# Shaping an antibody interface on a Bacillales 8-oxo-dGTP diphosphatase

A tryptophan, set in a helix among glutamates, a lysine and an arginine, distinguishes the site considered here on 8-oxo-dGTP diphosphatase from Bacillales. The binder is an antibody Fv. All structures and effects on binding are computed rather than measured, and may be mistaken.

Target sequence: MEMIKYTQLGVYGVLVKNDKVLLIKKARGPHTGKWDFPGGSIEFGEEPYETLKREFWEETGITSLKGLLHDSISYTLVYPYNDTQLEELHHIGIIYNVSLPDVSFELKTDGDGIDSDGAEWIEIKQLNSLALPPFVKKIMLGHY

Starting Fv: VH: EVQLVESGGGLVQPGGSLRLSCAASGFTFSKYAMSWVRQAPGKGLEWVSVISRKGRTAYADSVKGRFTISRHNSKNTLYLQMNSLRAEDTAVYYCARSNLRRIVWGQGTTVTVSS VL: DIVMTQSPSFLSASVGDRVTITCRASQGIEDPDVAWYQQKPGKAPKLLIYAASRLKSGVPSRFSGSGSGTEFTLTISSLQPEDFATYYCQQDFSFVKPTFGQGTKLEIK

This is the structural model for those sequences.
Amino acid sequence: MEMIKYTQLGVYGVLVKNDKVLLIKKARGPHTGKWDFPGGSIEFGEEPYETLKREFWEETGITSLKGLLHDSISYTLVYPYNDTQLEELHHIGIIYNVSLPDVSFELKTDGDGIDSDGAEWIEIKQLNSLALPPFVKKIMLGHY
Amino acid sequence: EVQLVESGGGLVQPGGSLRLSCAASGFTFSKYAMSWVRQAPGKGLEWVSVISRKGRTAYADSVKGRFTISRHNSKNTLYLQMNSLRAEDTAVYYCARSNLRRIVWGQGTTVTVSS
Amino acid sequence: DIVMTQSPSFLSASVGDRVTITCRASQGIEDPDVAWYQQKPGKAPKLLIYAASRLKSGVPSRFSGSGSGTEFTLTISSLQPEDFATYYCQQDFSFVKPTFGQGTKLEIK
């Protein structure tokens, strides 16, 4: 089988509240069905913080957040691209710790977005029983 | 060359409906959020609606429930369905590519709501 | 929502003058993604300044932007006849609800 190698640079946010972490269920790609941090690829010309804000809105409906840069991490993964080709992904992630501002003015906004997009608050104690991609394992479970 | 060309404006009576289109070219349409912004005669710019790459939508309170933004990525086209039109909806409507630093504007299409 | 308030609403000045237009945000912005636009009658807005202070490619260097927190300014260092226009600030921190200042009409005598 031929192997195609590529690098993906993404931005992801870790939002923890009341012993739960906000995760999304992946619908596509090598991690389909796994629970990942909200985030995605940096678009040409975006600062990483802009990517964070855009991906959080698109995936969770959250429109107001504060992010503090936490870490940069990576992994490689080989997976079938199609019946005759493999891909090797080098995934580089810029990781932010995310918090929500004071919720007194955002109560109605929060109710509009999260439930409709596959984002869920997941108990941190239950992460070991879920299918998780490498960034979530590294950050939440210490599996570097 | 990035271009956005609006069409579908015109004169319509109050309570009527109109559908605006925006034809996009010169960029990968499916990779960008798209917006409508309007400007009433002699007035400033007012954001109307946005649609994300993944189809999530948001609306200004003044149009919520009456206007529907949509996109057809394979046709490189953005739409605004405007129902229950009011005189205060009279404006030039601009299509815009909504990536923060690289906002691209169309020429605008004029909607006039009048008896 | 963040309200952007421009001052002055109207400004008259002569060719060669230095002019300053101010835009105030209703709350502080930690990551000030403020843009400035020029609009001439019958035309779409044209981006001048983004990220509060960065000049768009092709815009004359007499335009500059500055500011942080709640107060942002657009400066034209030496006013030219073609700078007759209306100027808008924009805060675009969120895709969902960008907000515009009400505009400043600049007339040149």

Numbering is sequential along each chain, not by an antibody scheme. Binder residues are marked heavy or light; unmarked residues belong to the target. Each mutant is made from, and compared with, the incumbent, the best design so far.

## 1. Heavy K54H + light F93W

This pair ranks worse than the starting design. Heavy Lys54, in CDR-H2, forms a salt bridge with Glu59 that a mostly uncharged histidine is unlikely to sustain. Light Phe93, in CDR-L3, only grazes Lys53 and Leu65, and tryptophan adds bulk there. The mutant cannot be placed reliably, so either change could be responsible.

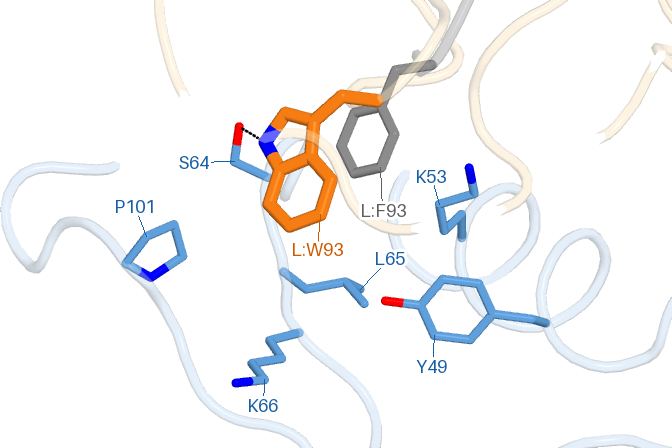
Light F93W near Lys53 and Leu65, with the old side chain gray, the new one orange and target residues blue. Here and below, any dashes link polar atoms that lie close in one sampled model; the description keeps to bonds found in a majority of the models.

## 2. Heavy A33V

Heavy A33V is predicted to be beneficial and becomes the incumbent. Alanine at this CDR-H1 position makes no lasting contact, whereas valine rests against Arg54 and Trp57, its extra methyl groups probably filling space beside the helix. Heavy Lys54 also gains a backbone hydrogen bond to Glu58, and heavy Arg101 gains packing against Glu50.

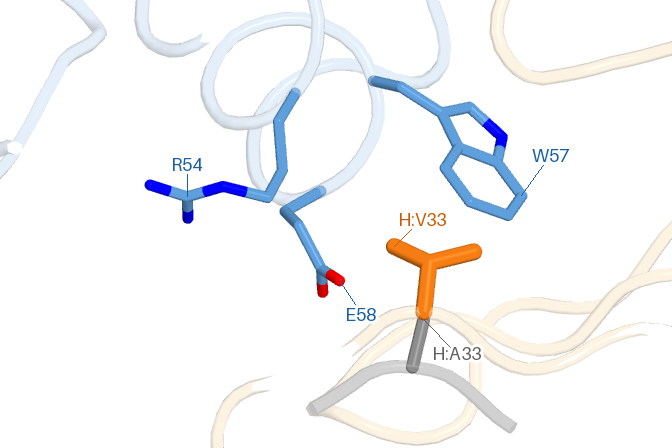
Heavy A33V beside Arg54, Trp57 and Glu58.

## 3. Heavy R53S + R56V + R101P

The mutant ranks far worse. In the incumbent, heavy Arg53 forms salt bridges with Glu43, Glu55 and Glu58, heavy Arg56 lies against Trp57 and bonds to its backbone, and heavy Arg101 pairs with Glu50. No dependable pose emerges without them, plausibly because so much positive charge is withdrawn from an acidic surface.

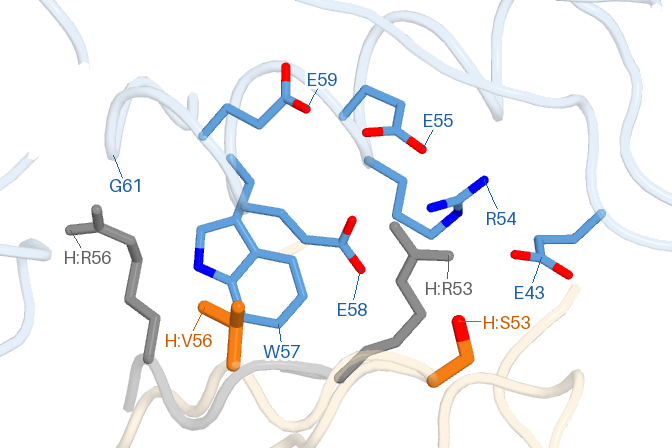
Heavy R53S + R56V with Glu43, Glu55, Trp57 and Glu58.

## 4. Heavy S52Q + heavy L100F + light F93R

These mutations are predicted to be strongly deleterious. Heavy Ser52 fits against Trp57 and hydrogen-bonds to Glu58, while heavy Leu100 touches Glu50 and Lys53, so larger replacements may crowd the helix. Light Phe93 bonds through its backbone to Lys53, which an arginine could repel. The binding geometry is too uncertain to separate these explanations.

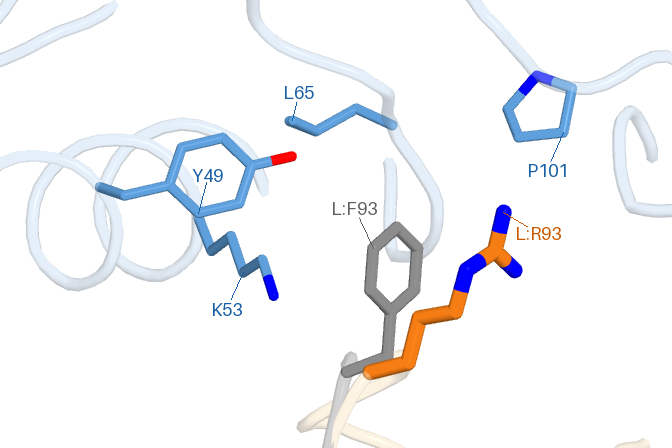
Light F93R, laid onto the earlier design's pose, near Tyr49, Lys53, Leu65 and Pro101.

## 5. Light D33Q + S94D + V96I

Here the Fv is predicted to bind more weakly. Light Gln33 forfeits the aspartate's salt bridge with Lys53, and light Asp94 loses the serine's hydrogen bond to the Thr63 backbone. Light Ile96 meets Trp57 and Thr63 just as valine does, making lost polar contacts the likelier cause.

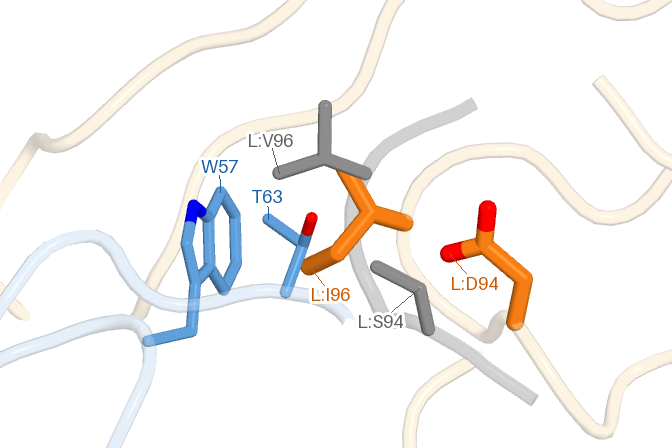
Light S94D + V96I beside Trp57 and Thr63.

## 6. Heavy R53S + K54V

The double mutant ranks far worse. It removes the charge that heavy Arg53 offers the glutamate cluster, along with the adjacent lysine, whose backbone bonds to Glu58. Its placement is unresolved, as in mutant 3, which casts suspicion on the shared heavy R53S without isolating it.

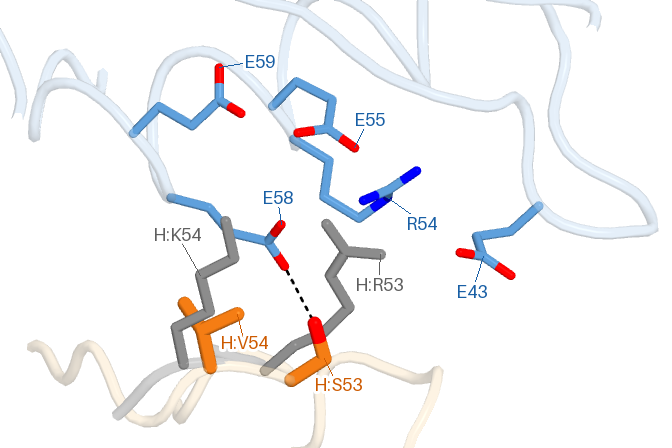
Heavy R53S + K54V near Glu43, Glu55, Glu58 and Glu59.

## 7. Light S94D + F95Y

This mutant is predicted to bind more tightly, and both mutations are retained. Light Tyr95 preserves the phenylalanine's packing against Arg54 and Trp57, reaches Lys53, and adds a backbone-to-backbone hydrogen bond with Thr63. Light Asp94 again loses the serine's bond, so tyrosine seems the likelier contributor, though it is not tested alone. The heavy chain gains contacts with Phe44 and Gly45 while shedding some with Glu50, Glu58 and Gly61.

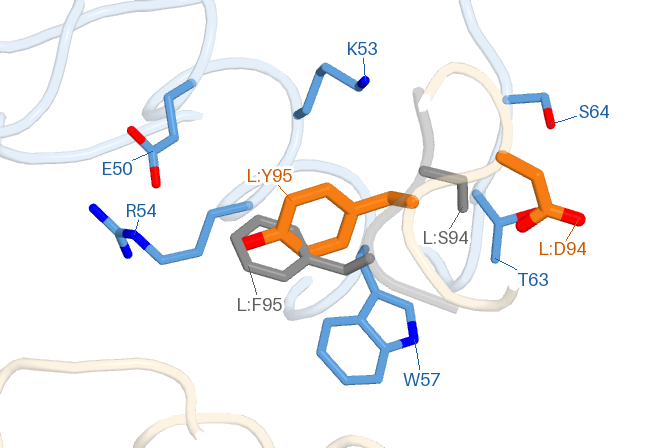
Light S94D + F95Y with Lys53, Arg54, Trp57 and Thr63.

## 8. Heavy R56V

On its own, heavy R56V is predicted to be deleterious. Valine still touches Trp57 but cannot reproduce the arginine's hydrogen bond to that residue's backbone or its salt bridge with Asp117. Nonpolar contact appears insufficient here, even with new light-chain hydrogen bonds to Lys53 and Thr63.

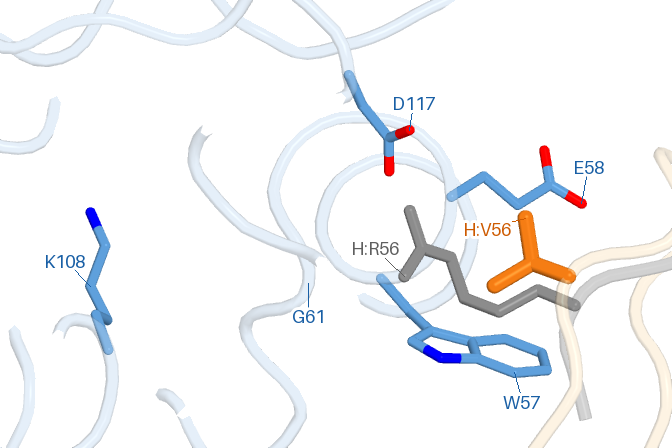
Heavy R56V near Trp57 and Asp117.

## 9. Heavy R56V + L100R

The combination ranks worse. Heavy Arg100 forms a salt bridge with Glu47 and engages Glu50, which the leucine only brushes. These gains apparently fail to offset the missing polar contacts of heavy Arg56 and the loss of hydrogen bonds to the Phe44 and Gly45 backbones.

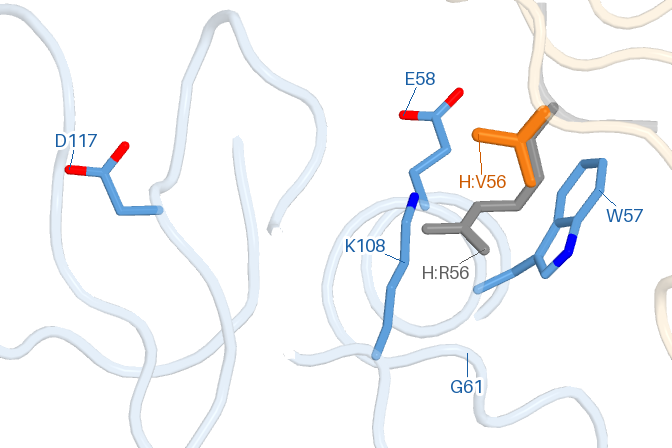
Heavy R56V with Trp57, Glu58 and Asp117.

## 10. Light F93I

With this single mutation, the Fv is predicted to bind far more weakly. In the incumbent, light Phe93 lies against Ser64, Leu65 and Pro101; isoleucine leaves that patch and merely skims Thr63. Contacts with Phe44, Gly45 and Lys53 also disappear, suggesting that the flat ring helps orient the whole Fv.

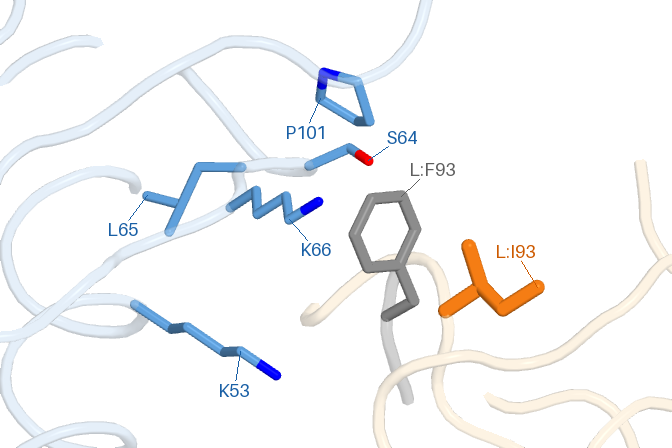
Light F93I beside Ser64, Leu65 and Pro101.

## 11. Heavy S52P + R53S

A strongly deleterious effect is predicted. Proline keeps the serine's packing against Trp57 and Glu58, but heavy Ser53 scarcely reaches Glu58, and the arginine's salt bridges vanish. Heavy Arg56 also releases Trp57. Lost charge is a likely cause, perhaps compounded by proline constraining the loop.

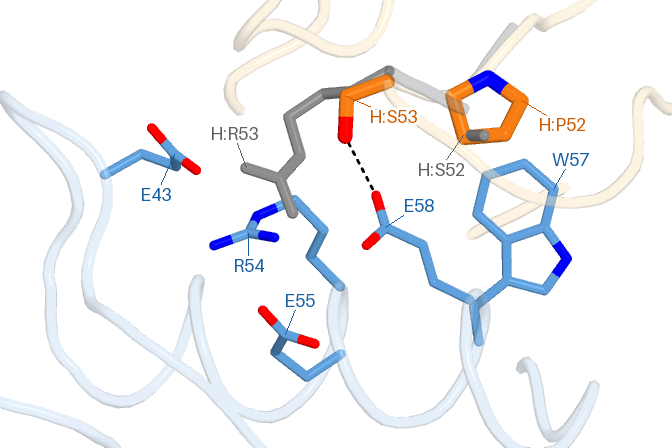
Heavy S52P + R53S with Glu43, Glu55, Trp57 and Glu58.

## 12. Heavy N99T + light Y95E

This pair ranks far worse than the incumbent. Heavy Asn99 has only marginal contact with Glu46 and Glu50, whereas light Tyr95 covers Lys53, Arg54 and Trp57. Exchanging that ring for a carboxylate is plausibly the greater disturbance, although no trustworthy pose is available to confirm it.

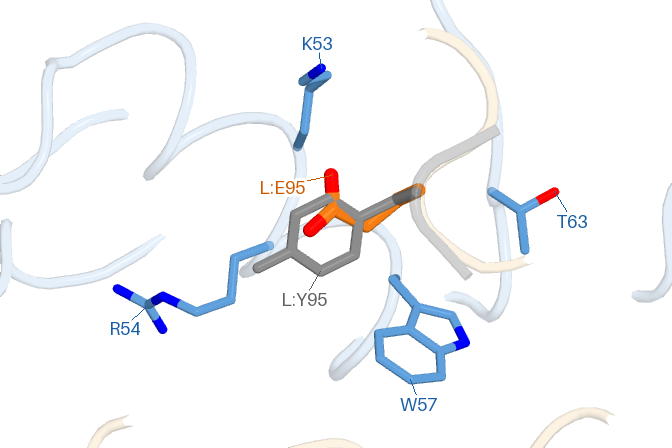
Light Y95E near Lys53, Arg54 and Trp57.

## 13. Heavy R56V + heavy R102G + light D92G

Weaker binding is predicted for this mutant. Heavy Val56 again retains only packing against Trp57, heavy Gly102 loses the arginine's hold on Gly45, and light Gly92 gives up both a salt bridge and a backbone hydrogen bond with Lys53. Because heavy R56V ranks worse alone, the cost of the glycines is unclear.

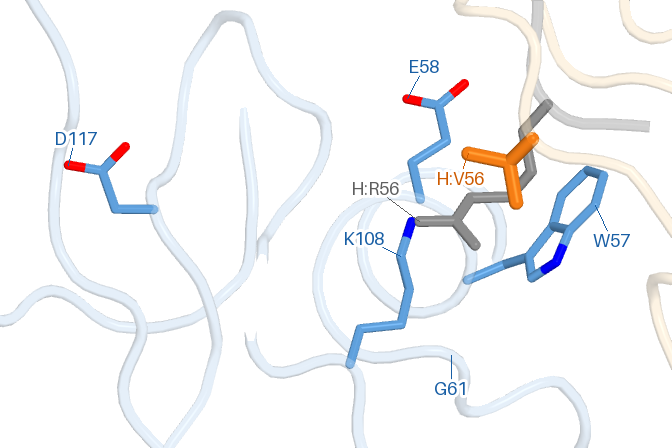
Heavy R56V beside Trp57, Gly61 and Asp117.

## 14. Light D31S + D92S

The mutant ranks better and replaces the incumbent. Light position 31 has no persistent contact before or after, while light Ser92 keeps the backbone bond to Lys53 but loses the salt bridge. Light Asp33 gains a hydrogen bond to Tyr49 and light Phe93 a backbone bond to Ser64, as links to Gly45 and Lys66 are lost. The contacts alone do not explain the gain; less negative charge near an acidic target may help.

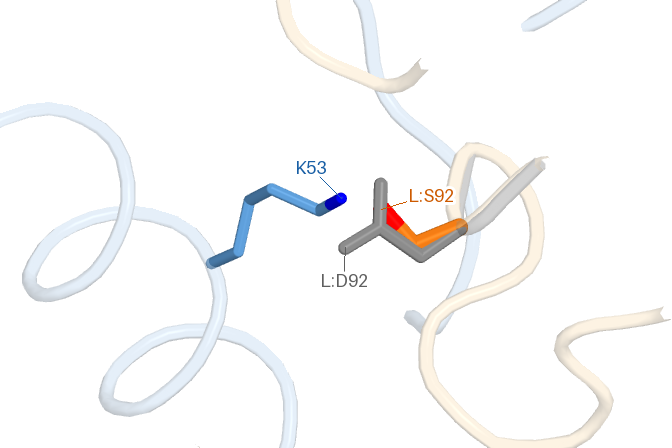
Light D92S beside Lys53.

## 15. Heavy L100I + heavy R101K + light Y95E

Together these are predicted to be strongly deleterious. The conservative heavy-chain mutations preserve their contacts with Glu50 and Glu47. Light Glu95 keeps the backbone bond with Thr63 but no longer rests on Arg54, and light Asp33 loses its bond to Tyr49. With mutant 12, this suggests that light position 95 needs aromatic surface more than a charge complementing its basic neighbors.

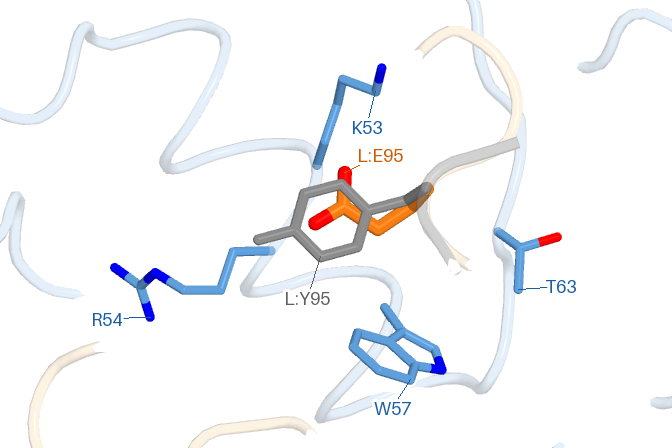
Light Y95E with Lys53, Arg54, Trp57 and Thr63.

## 16. Heavy L100R + R101L + R102A

This CDR-H3 mutant is predicted to bind more tightly and becomes the incumbent. Heavy Arg100 maintains the contacts with Glu50, and both it and heavy Leu101 bond backbone-to-backbone with Gly45. The leucine still lies against Glu47, without the former salt bridge. Heavy Ala102 meets Phe44 instead of Gly45, and heavy Asn99 takes over from heavy Tyr32 in bonding to the Phe44 backbone. A closer fit between the loops may outweigh the lost charge pairing, though no single mutation can be credited.

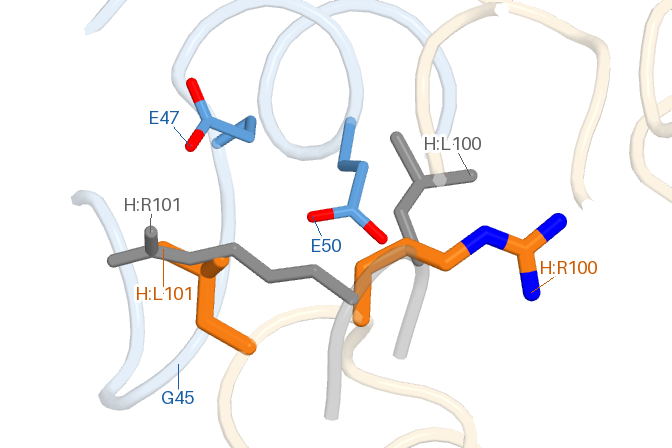
Heavy L100R + R101L near Gly45, Glu47 and Glu50.

## 17. Heavy R56V + A58G

The mutant ranks far worse. Heavy Arg56 lies along Trp57 and Glu58 and hydrogen-bonds to their backbones, which a valine side chain cannot do. Heavy Ala58 has no stable contact, but glycine might loosen CDR-H2 and deepen the loss. The complex is too poorly defined to tell.

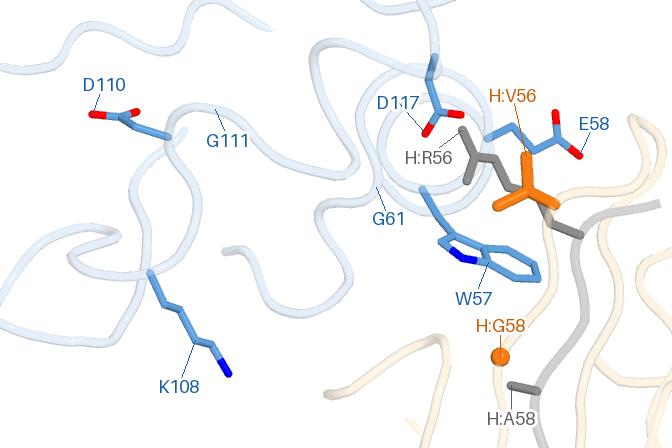
Heavy R56V + A58G near Trp57 and Glu58.

## The resulting interface

The best design is mutant 16, which carries heavy A33V + L100R + R101L + R102A and light D31S + D92S + S94D + F95Y. It ranks far better than the start, and its interface is predicted with confidence.

Final Fv: VH: EVQLVESGGGLVQPGGSLRLSCAASGFTFSKYVMSWVRQAPGKGLEWVSVISRKGRTAYADSVKGRFTISRHNSKNTLYLQMNSLRAEDTAVYYCARSNRLAIVWGQGTTVTVSS VL: DIVMTQSPSFLSASVGDRVTITCRASQGIESPDVAWYQQKPGKAPKLLIYAASRLKSGVPSRFSGSGSGTEFTLTISSLQPEDFATYYCQQSFDYVKPTFGQGTKLEIK

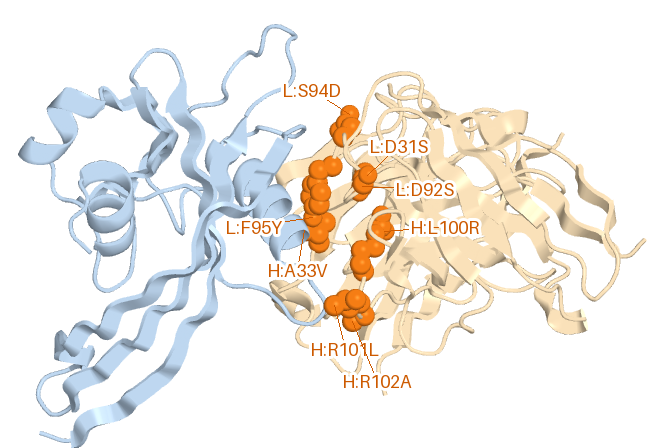
The final complex, with the target pale blue, the binder pale orange and side chains that differ from the start as orange spheres.

The predictions favor a binder that surrounds Trp57 and Arg54 with compact and aromatic side chains: valine at heavy 33, heavy 50 and light 96, serine at heavy 52, and tyrosine at light 95. They favor arginine at heavy 53 for Glu43, Glu55 and Glu58, arginine at heavy 56 for the helix backbone, and phenylalanine at light 93 against Ser64 and Pro101. In the preferred arrangement, light Asp33 pairs with Lys53 and CDR-H3 follows the loop from Phe44 to Glu47 through backbone bonds and packing. Only the preferences at heavy 33, heavy 56 and light 93 rest on single mutations.

The predictions argue against shortening either CDR-H2 arginine, or replacing the light-chain rings with isoleucine at 93 or glutamate at 95. Salt bridges from heavy 101 and light 92 appear expendable when backbone hydrogen bonds and close packing are maintained.